Biochemist: The target is the bacterial large ribosomal subunit protein uL18: MRDKKKRKEELSEKRKKRVREKVKGNSLKPRLTVYKSLNHIYAQLIDDEEQSTLLGASSLSPEIRKSLNDKQNKTQISKTVGNYVAKLAKEKGIILVVFDRNRYRYHGRIRSLAEGAREGGLKF

The starting binder is a nanobody, numbered sequentially along its chain: QVQLVESGGGLVQPGRSLRLSCAASGYTISGALVAWYRQAPGKQRELVASILPNGGTLYADSVKGRFTISRDNGKNTVYLQMNSLKPEDTAVYYCNVPDYDYWGQGTQVTVSS

Where do they meet?

Structural biologist: On target strands bearing Y35, Y42, Q44, G56 and A57, and on loops carrying S37 to H40 and L60. The structures and binding effects here are all computed rather than measured.

Biochemist: Is predicted binding diminished in the binder's P53→A variant?

Structural biologist: Yes, greatly. This CDR2 proline rests against target Y35, and alanine yields no reliable pose. Proline's ring may both cover the tyrosine and brace the loop.

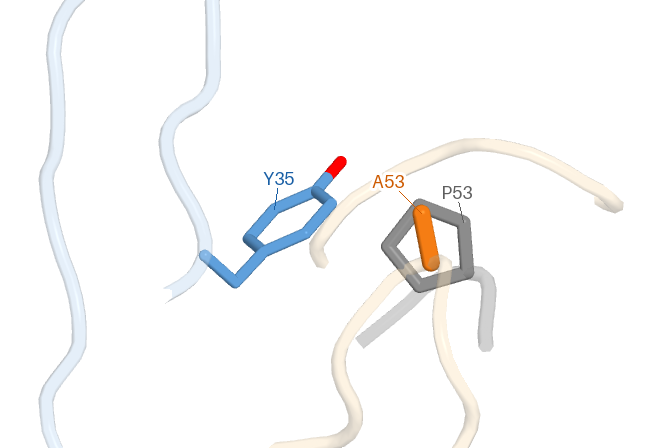
P53→A near target Y35, overlaid on the earlier pose, with the old side chain gray, the new one orange and target residues blue. Each close-up shows one of several predicted models, with close polar atoms joined by dashes; the discussion ignores those that don't recur across predictions.

Biochemist: Consider L58→M. Does it raise, lower or preserve predicted binding?

Structural biologist: It raises it, giving a new working design. In CDR2, leucine lies against target Y42, Q44, G56 and A57; methionine keeps all but Q44. Its flexible, unbranched chain may settle better on these strands.

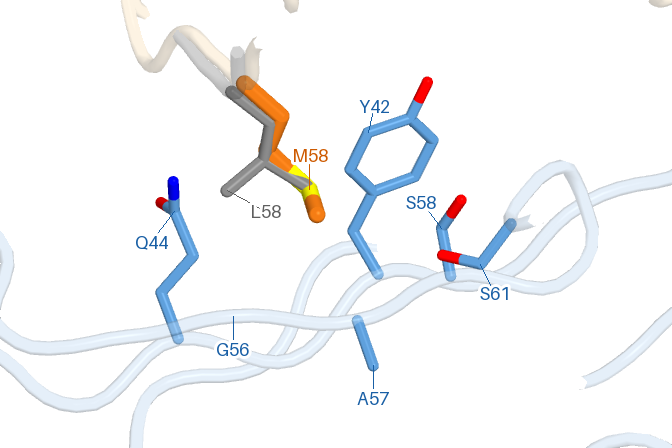
L58→M with target Y42, Q44, G56 and A57.

Biochemist: Is the expected effect of S50→V enhancing, neutral or detrimental?

Structural biologist: Strongly detrimental. The CDR2 serine touches and hydrogen-bonds to target Y42, while the variant finds no dependable pose. Valine lacks the hydroxyl, and its branches may crowd the site.

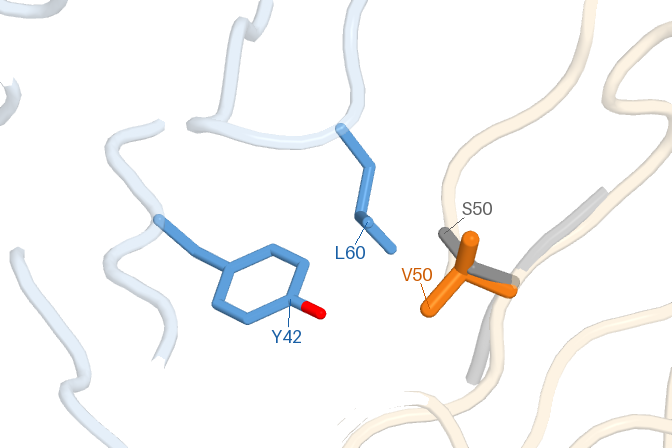
S50→V with target Y42 and L60.

Biochemist: After P53→M, does modelled binding go down?

Structural biologist: Yes, a long way. Methionine still reaches target Y35, but the pose shifts and binder S50 loses its hydrogen bond to target Y42. A hydrophobic contact alone apparently cannot replace proline.

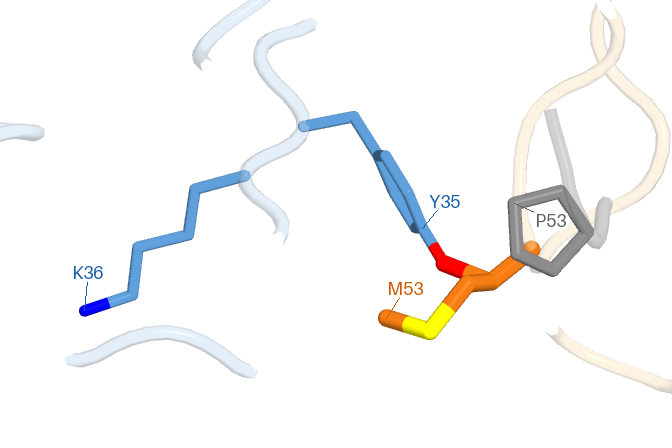
P53→M with target Y35 and K36.

Biochemist: Does Y100→W diminish predicted binding?

Structural biologist: Yes, it does. Both aromatics lean on target L38 from CDR3, so the larger ring finds no new partner. The contacts don't explain the drop.

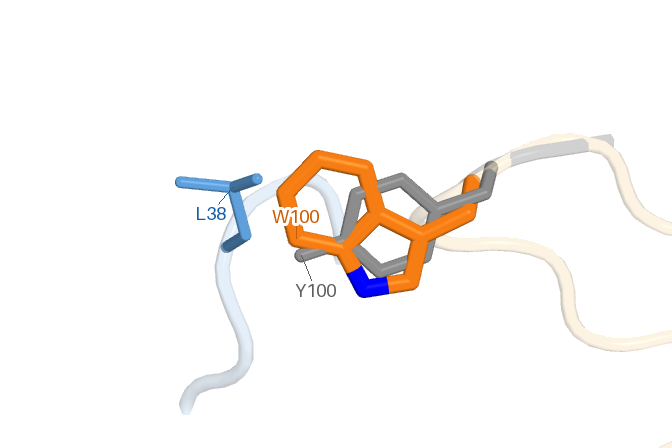
Y100→W with target L38.

Biochemist: Take P98→L. Is expected binding raised, lowered or preserved?

Structural biologist: Sharply lowered. Here the CDR3 proline touches target H40 and L60, and leucine leaves the pose uncertain. The ring probably holds the backbone in shape for its neighbor, binder D99.

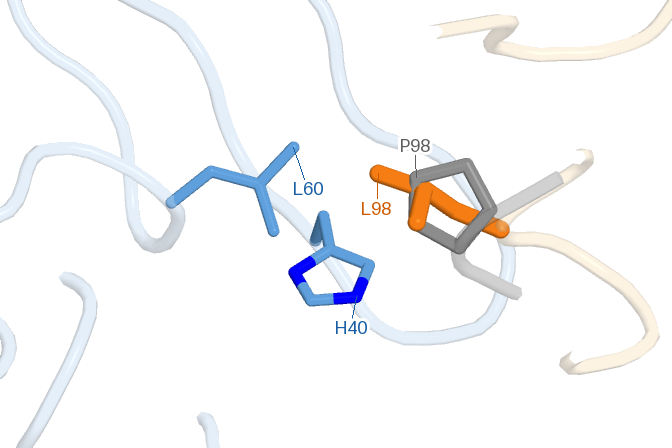
P98→L overlaid on the earlier pose, with target H40 and L60.

Biochemist: How would you classify the predicted effect of L33→V?

Structural biologist: Enhancing, and it joins M58 in the working design. This CDR1 position trades target H40 for Y35 while keeping Y42, so the shorter side chain seems to suit the tyrosine pair. Binder D99 gains a hydrogen bond to the target's L38 backbone. Binder S50 loses all contact with target Y42, so that hydrogen bond looks dispensable.

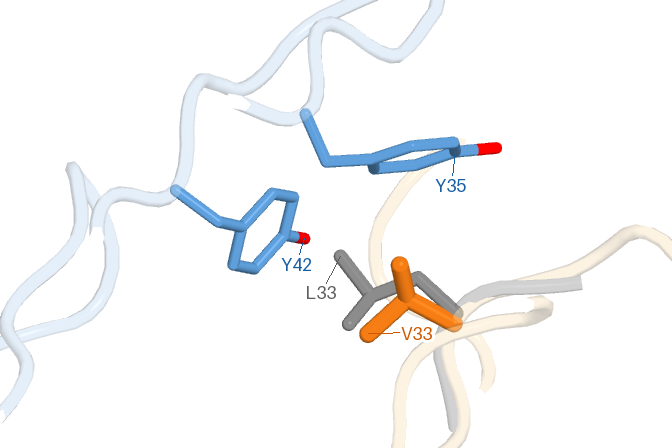
L33→V with target Y35 and Y42, the old binder overlaid on the new pose.

Biochemist: With V33 in place, does modelled binding go down after P53→M?

Structural biologist: Yes, steeply again, although methionine still meets target Y35. There is no S50 hydrogen bond to lose now, which points toward proline's own shape or rigidity.

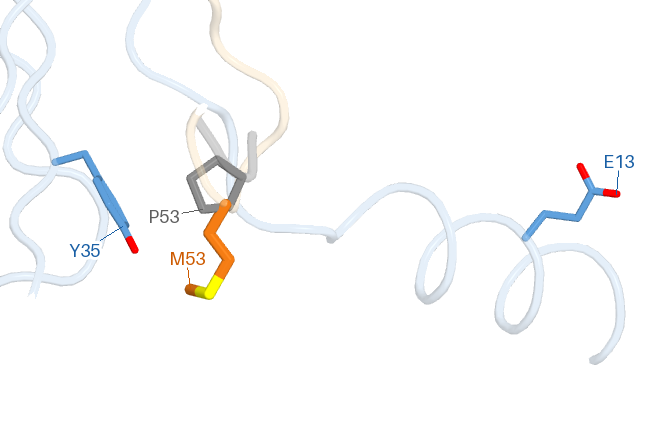
P53→M with target E13 and Y35.

Biochemist: Is predicted binding diminished with D99→V?

Structural biologist: Yes, severely, and no credible pose emerges. The CDR3 aspartate hydrogen-bonds to target S37 and the backbone of L38 and N39, touches L38, and bonds to N39 through its own backbone too. A carboxylate suits a loop offering hydrogen-bond donors; valine's side chain cannot accept from them.

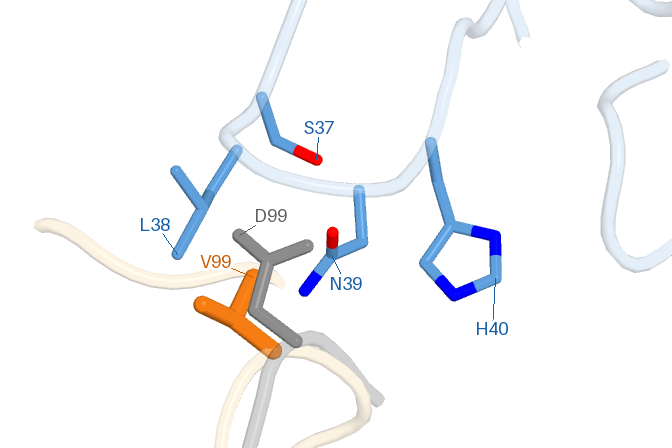
D99→V overlaid on the earlier pose, with target S37, L38, N39 and H40.

Biochemist: Consider N54→R. What happens to expected binding?

Structural biologist: It is roughly preserved. The CDR2 asparagine has no lasting target contact, whereas arginine reaches a hydrogen bond with target N102. Tethering a long, flexible side chain may cost what the bond earns. N54 stays.

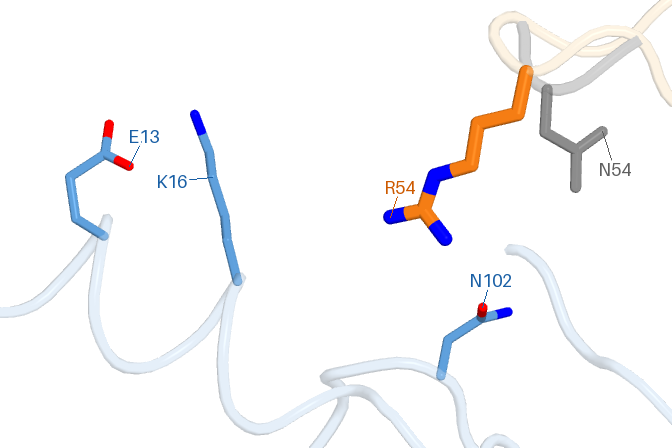
N54→R with target E13, K16 and N102.

Biochemist: Is M58→H predicted to be enhancing, neutral or detrimental?

Structural biologist: Highly detrimental. In the working design, methionine spans target Y42, Q44, G56 and A57, but histidine retains only G56. Its polar ring is probably ill suited to a patch that rewards hydrophobic cover.

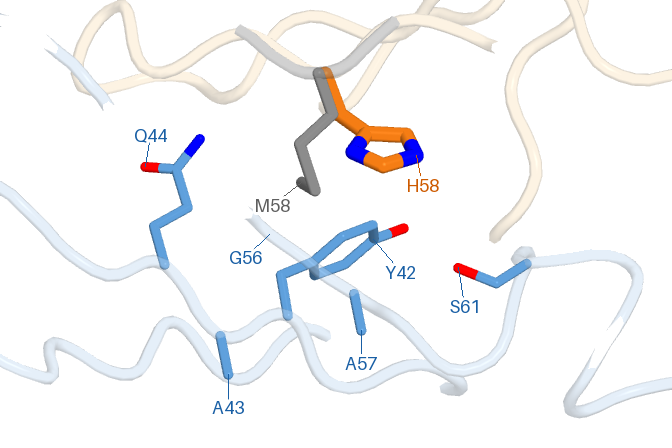
M58→H with target Y42, A43, Q44, G56 and A57.

Biochemist: After S30→T, does computed binding fall?

Structural biologist: No, it stays about level. Neither side chain makes steady target contact from this CDR1 position, so the extra methyl has little to act on. S30 is kept.

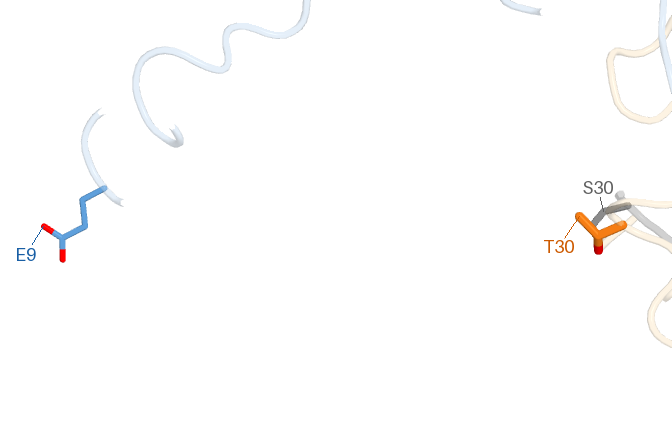
S30→T with target E9.

Biochemist: Is predicted binding diminished in the Y27→N variant?

Structural biologist: No, it is essentially undiminished. Neither residue at this CDR1 position engages the target consistently. Binder Y100 does lose touch with target L38, suggesting that contact contributes little. The working design retains Y27.

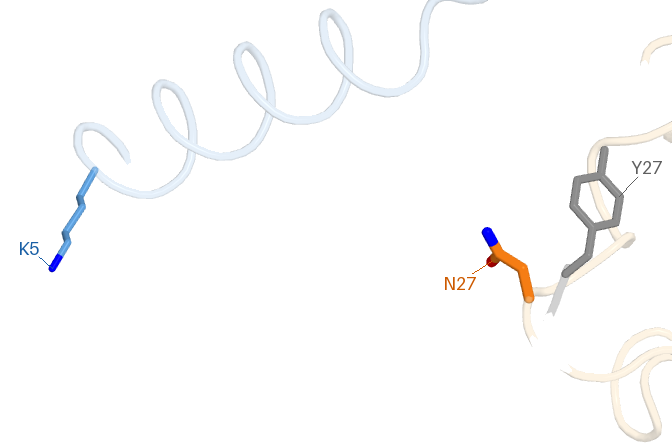
Y27→N with target K5.

Biochemist: Does D99→I raise, lower or preserve modelled binding?

Structural biologist: It lowers it drastically, with no trustworthy pose. Like valine, isoleucine cannot reproduce aspartate's side-chain hydrogen bonds to the target's S37 to N39 loop, and extra hydrophobic bulk seems no substitute.

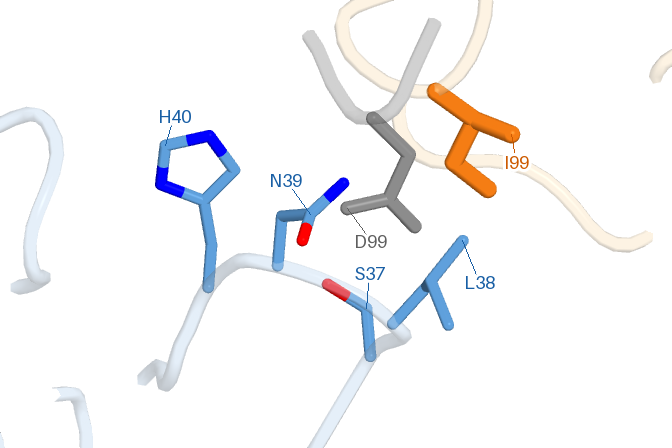
D99→I overlaid on the earlier pose, with target S37, L38, N39 and H40.

Biochemist: How does L52→F classify for predicted affinity?

Structural biologist: As very detrimental. Leucine and phenylalanine both contact target Y35 and Y42 from CDR2, so the contacts offer no explanation. The rigid ring may simply fit the available space poorly.

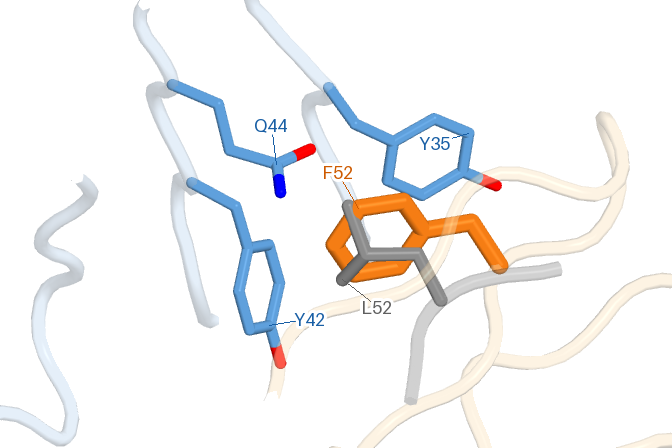
L52→F with target Y35, Y42 and Q44.

Biochemist: On the current working design, does expected binding go down after P98→L?

Structural biologist: Yes, heavily, and again the pose is unresolved. Proline now touches only target L60, yet leucine still cannot stand in for it, consistent with a role in shaping CDR3.

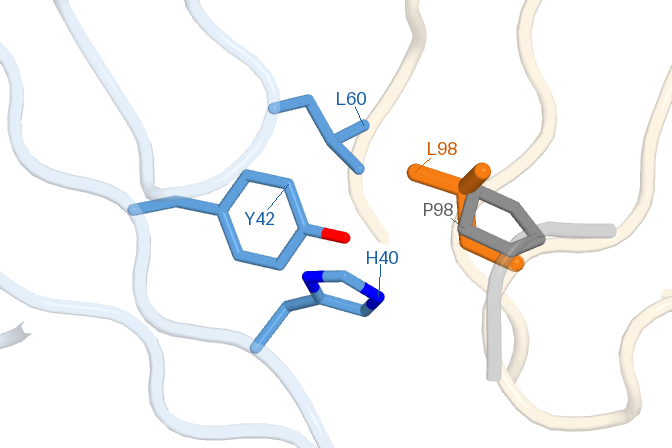
P98→L overlaid on the earlier pose, with target H40, Y42 and L60.

Biochemist: Does V33→G diminish predicted binding?

Structural biologist: Yes, greatly. Glycine gives up valine's contacts with target Y35 and Y42, and binder L52 also loses Y35. Binder P98 picks up target H40, without making up the loss. Position 33 appears to need a compact side chain that still fills the space.

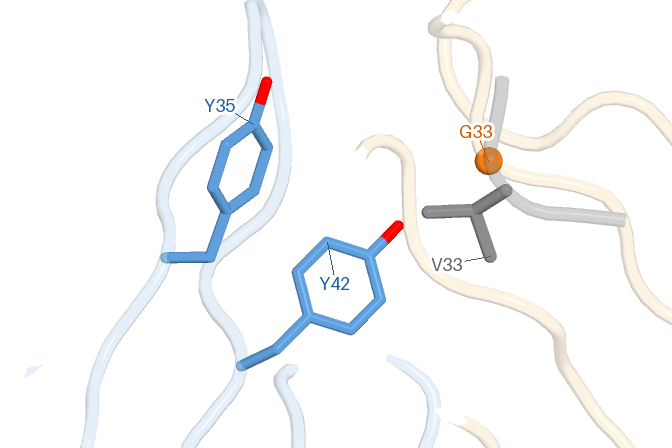
V33→G with target Y35 and Y42.

Biochemist: Consider T57→S. Is computed binding raised, lowered or preserved?

Structural biologist: Preserved, more or less. This CDR2 residue hydrogen-bonds to target Q44 through its backbone, which serine does equally, so the methyl seems unimportant. T57 remains.

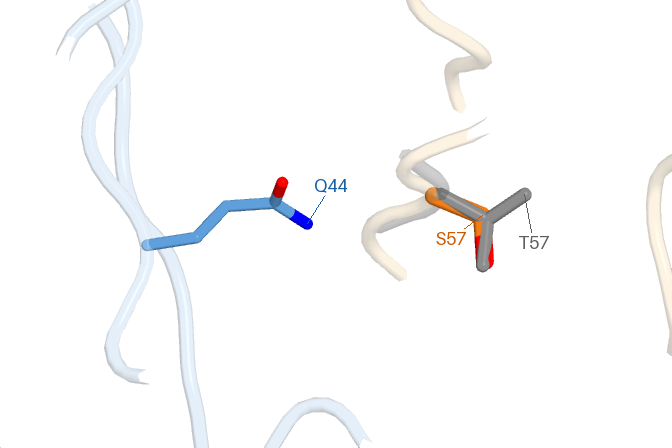
T57→S with target Q44.

Biochemist: Is the predicted effect of M58→F enhancing, neutral or detrimental?

Structural biologist: Enhancing, so it enters the working design. Phenylalanine keeps methionine's contacts with target Y42, Q44, G56 and A57 and adds A43. A flat, nonpolar ring plausibly lies well over the shallow surface left by glycine and alanine, where the more polar histidine does not.

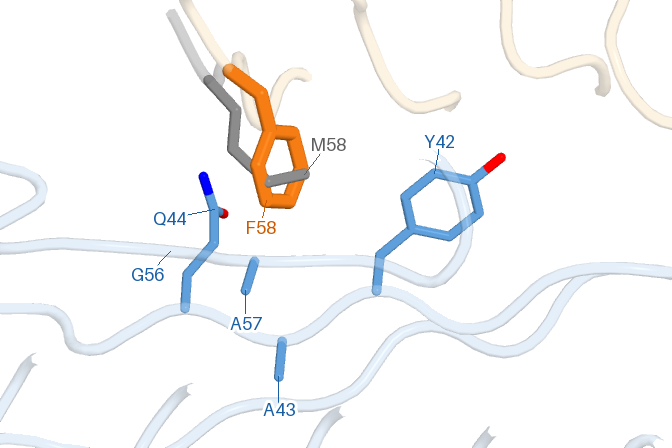
M58→F with target Y42, A43, Q44, G56 and A57.

Biochemist: Which design is best overall?

Structural biologist: The one carrying L33→V + L58→F, whose predicted binding is far better than at the start, with a confidently modelled interface: QVQLVESGGGLVQPGRSLRLSCAASGYTISGAVVAWYRQAPGKQRELVASILPNGGTFYADSVKGRFTISRDNGKNTVYLQMNSLKPEDTAVYYCNVPDYDYWGQGTQVTVSS

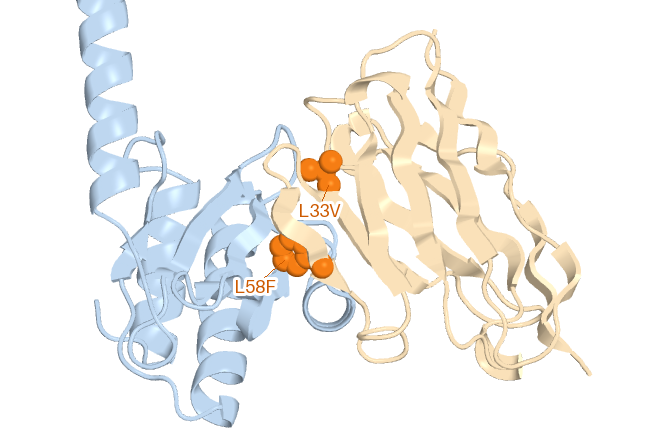
The final complex, with the target pale blue, the binder pale orange and side chains that differ from the start as orange spheres.

Biochemist: So what does this target want from a binder?

Structural biologist: The predictions favor closely fitted hydrophobic side chains on its strands and a polar anchor on its loop. That means binder V33 and L52 against target Y35 and Y42, P53 on Y35, and a broad nonpolar ring, F58, across target Y42 to Q44, G56 and A57. Binder D99 supplies the carboxylate for the target's S37 to N39 loop, with P98 beside it on target L60. Binder framework residue L47 also rests on L60, though it is untested, and binder position 57 holds target Q44 through its backbone.

The predictions argue against replacing either proline, putting branched hydrophobics at binder position 99, or using glycine at 33, valine at 50, phenylalanine at 52, histidine at 58 or tryptophan at 100. Binder positions 27, 30, 54 and 57 tolerate the swaps tried, with no clear predicted gain.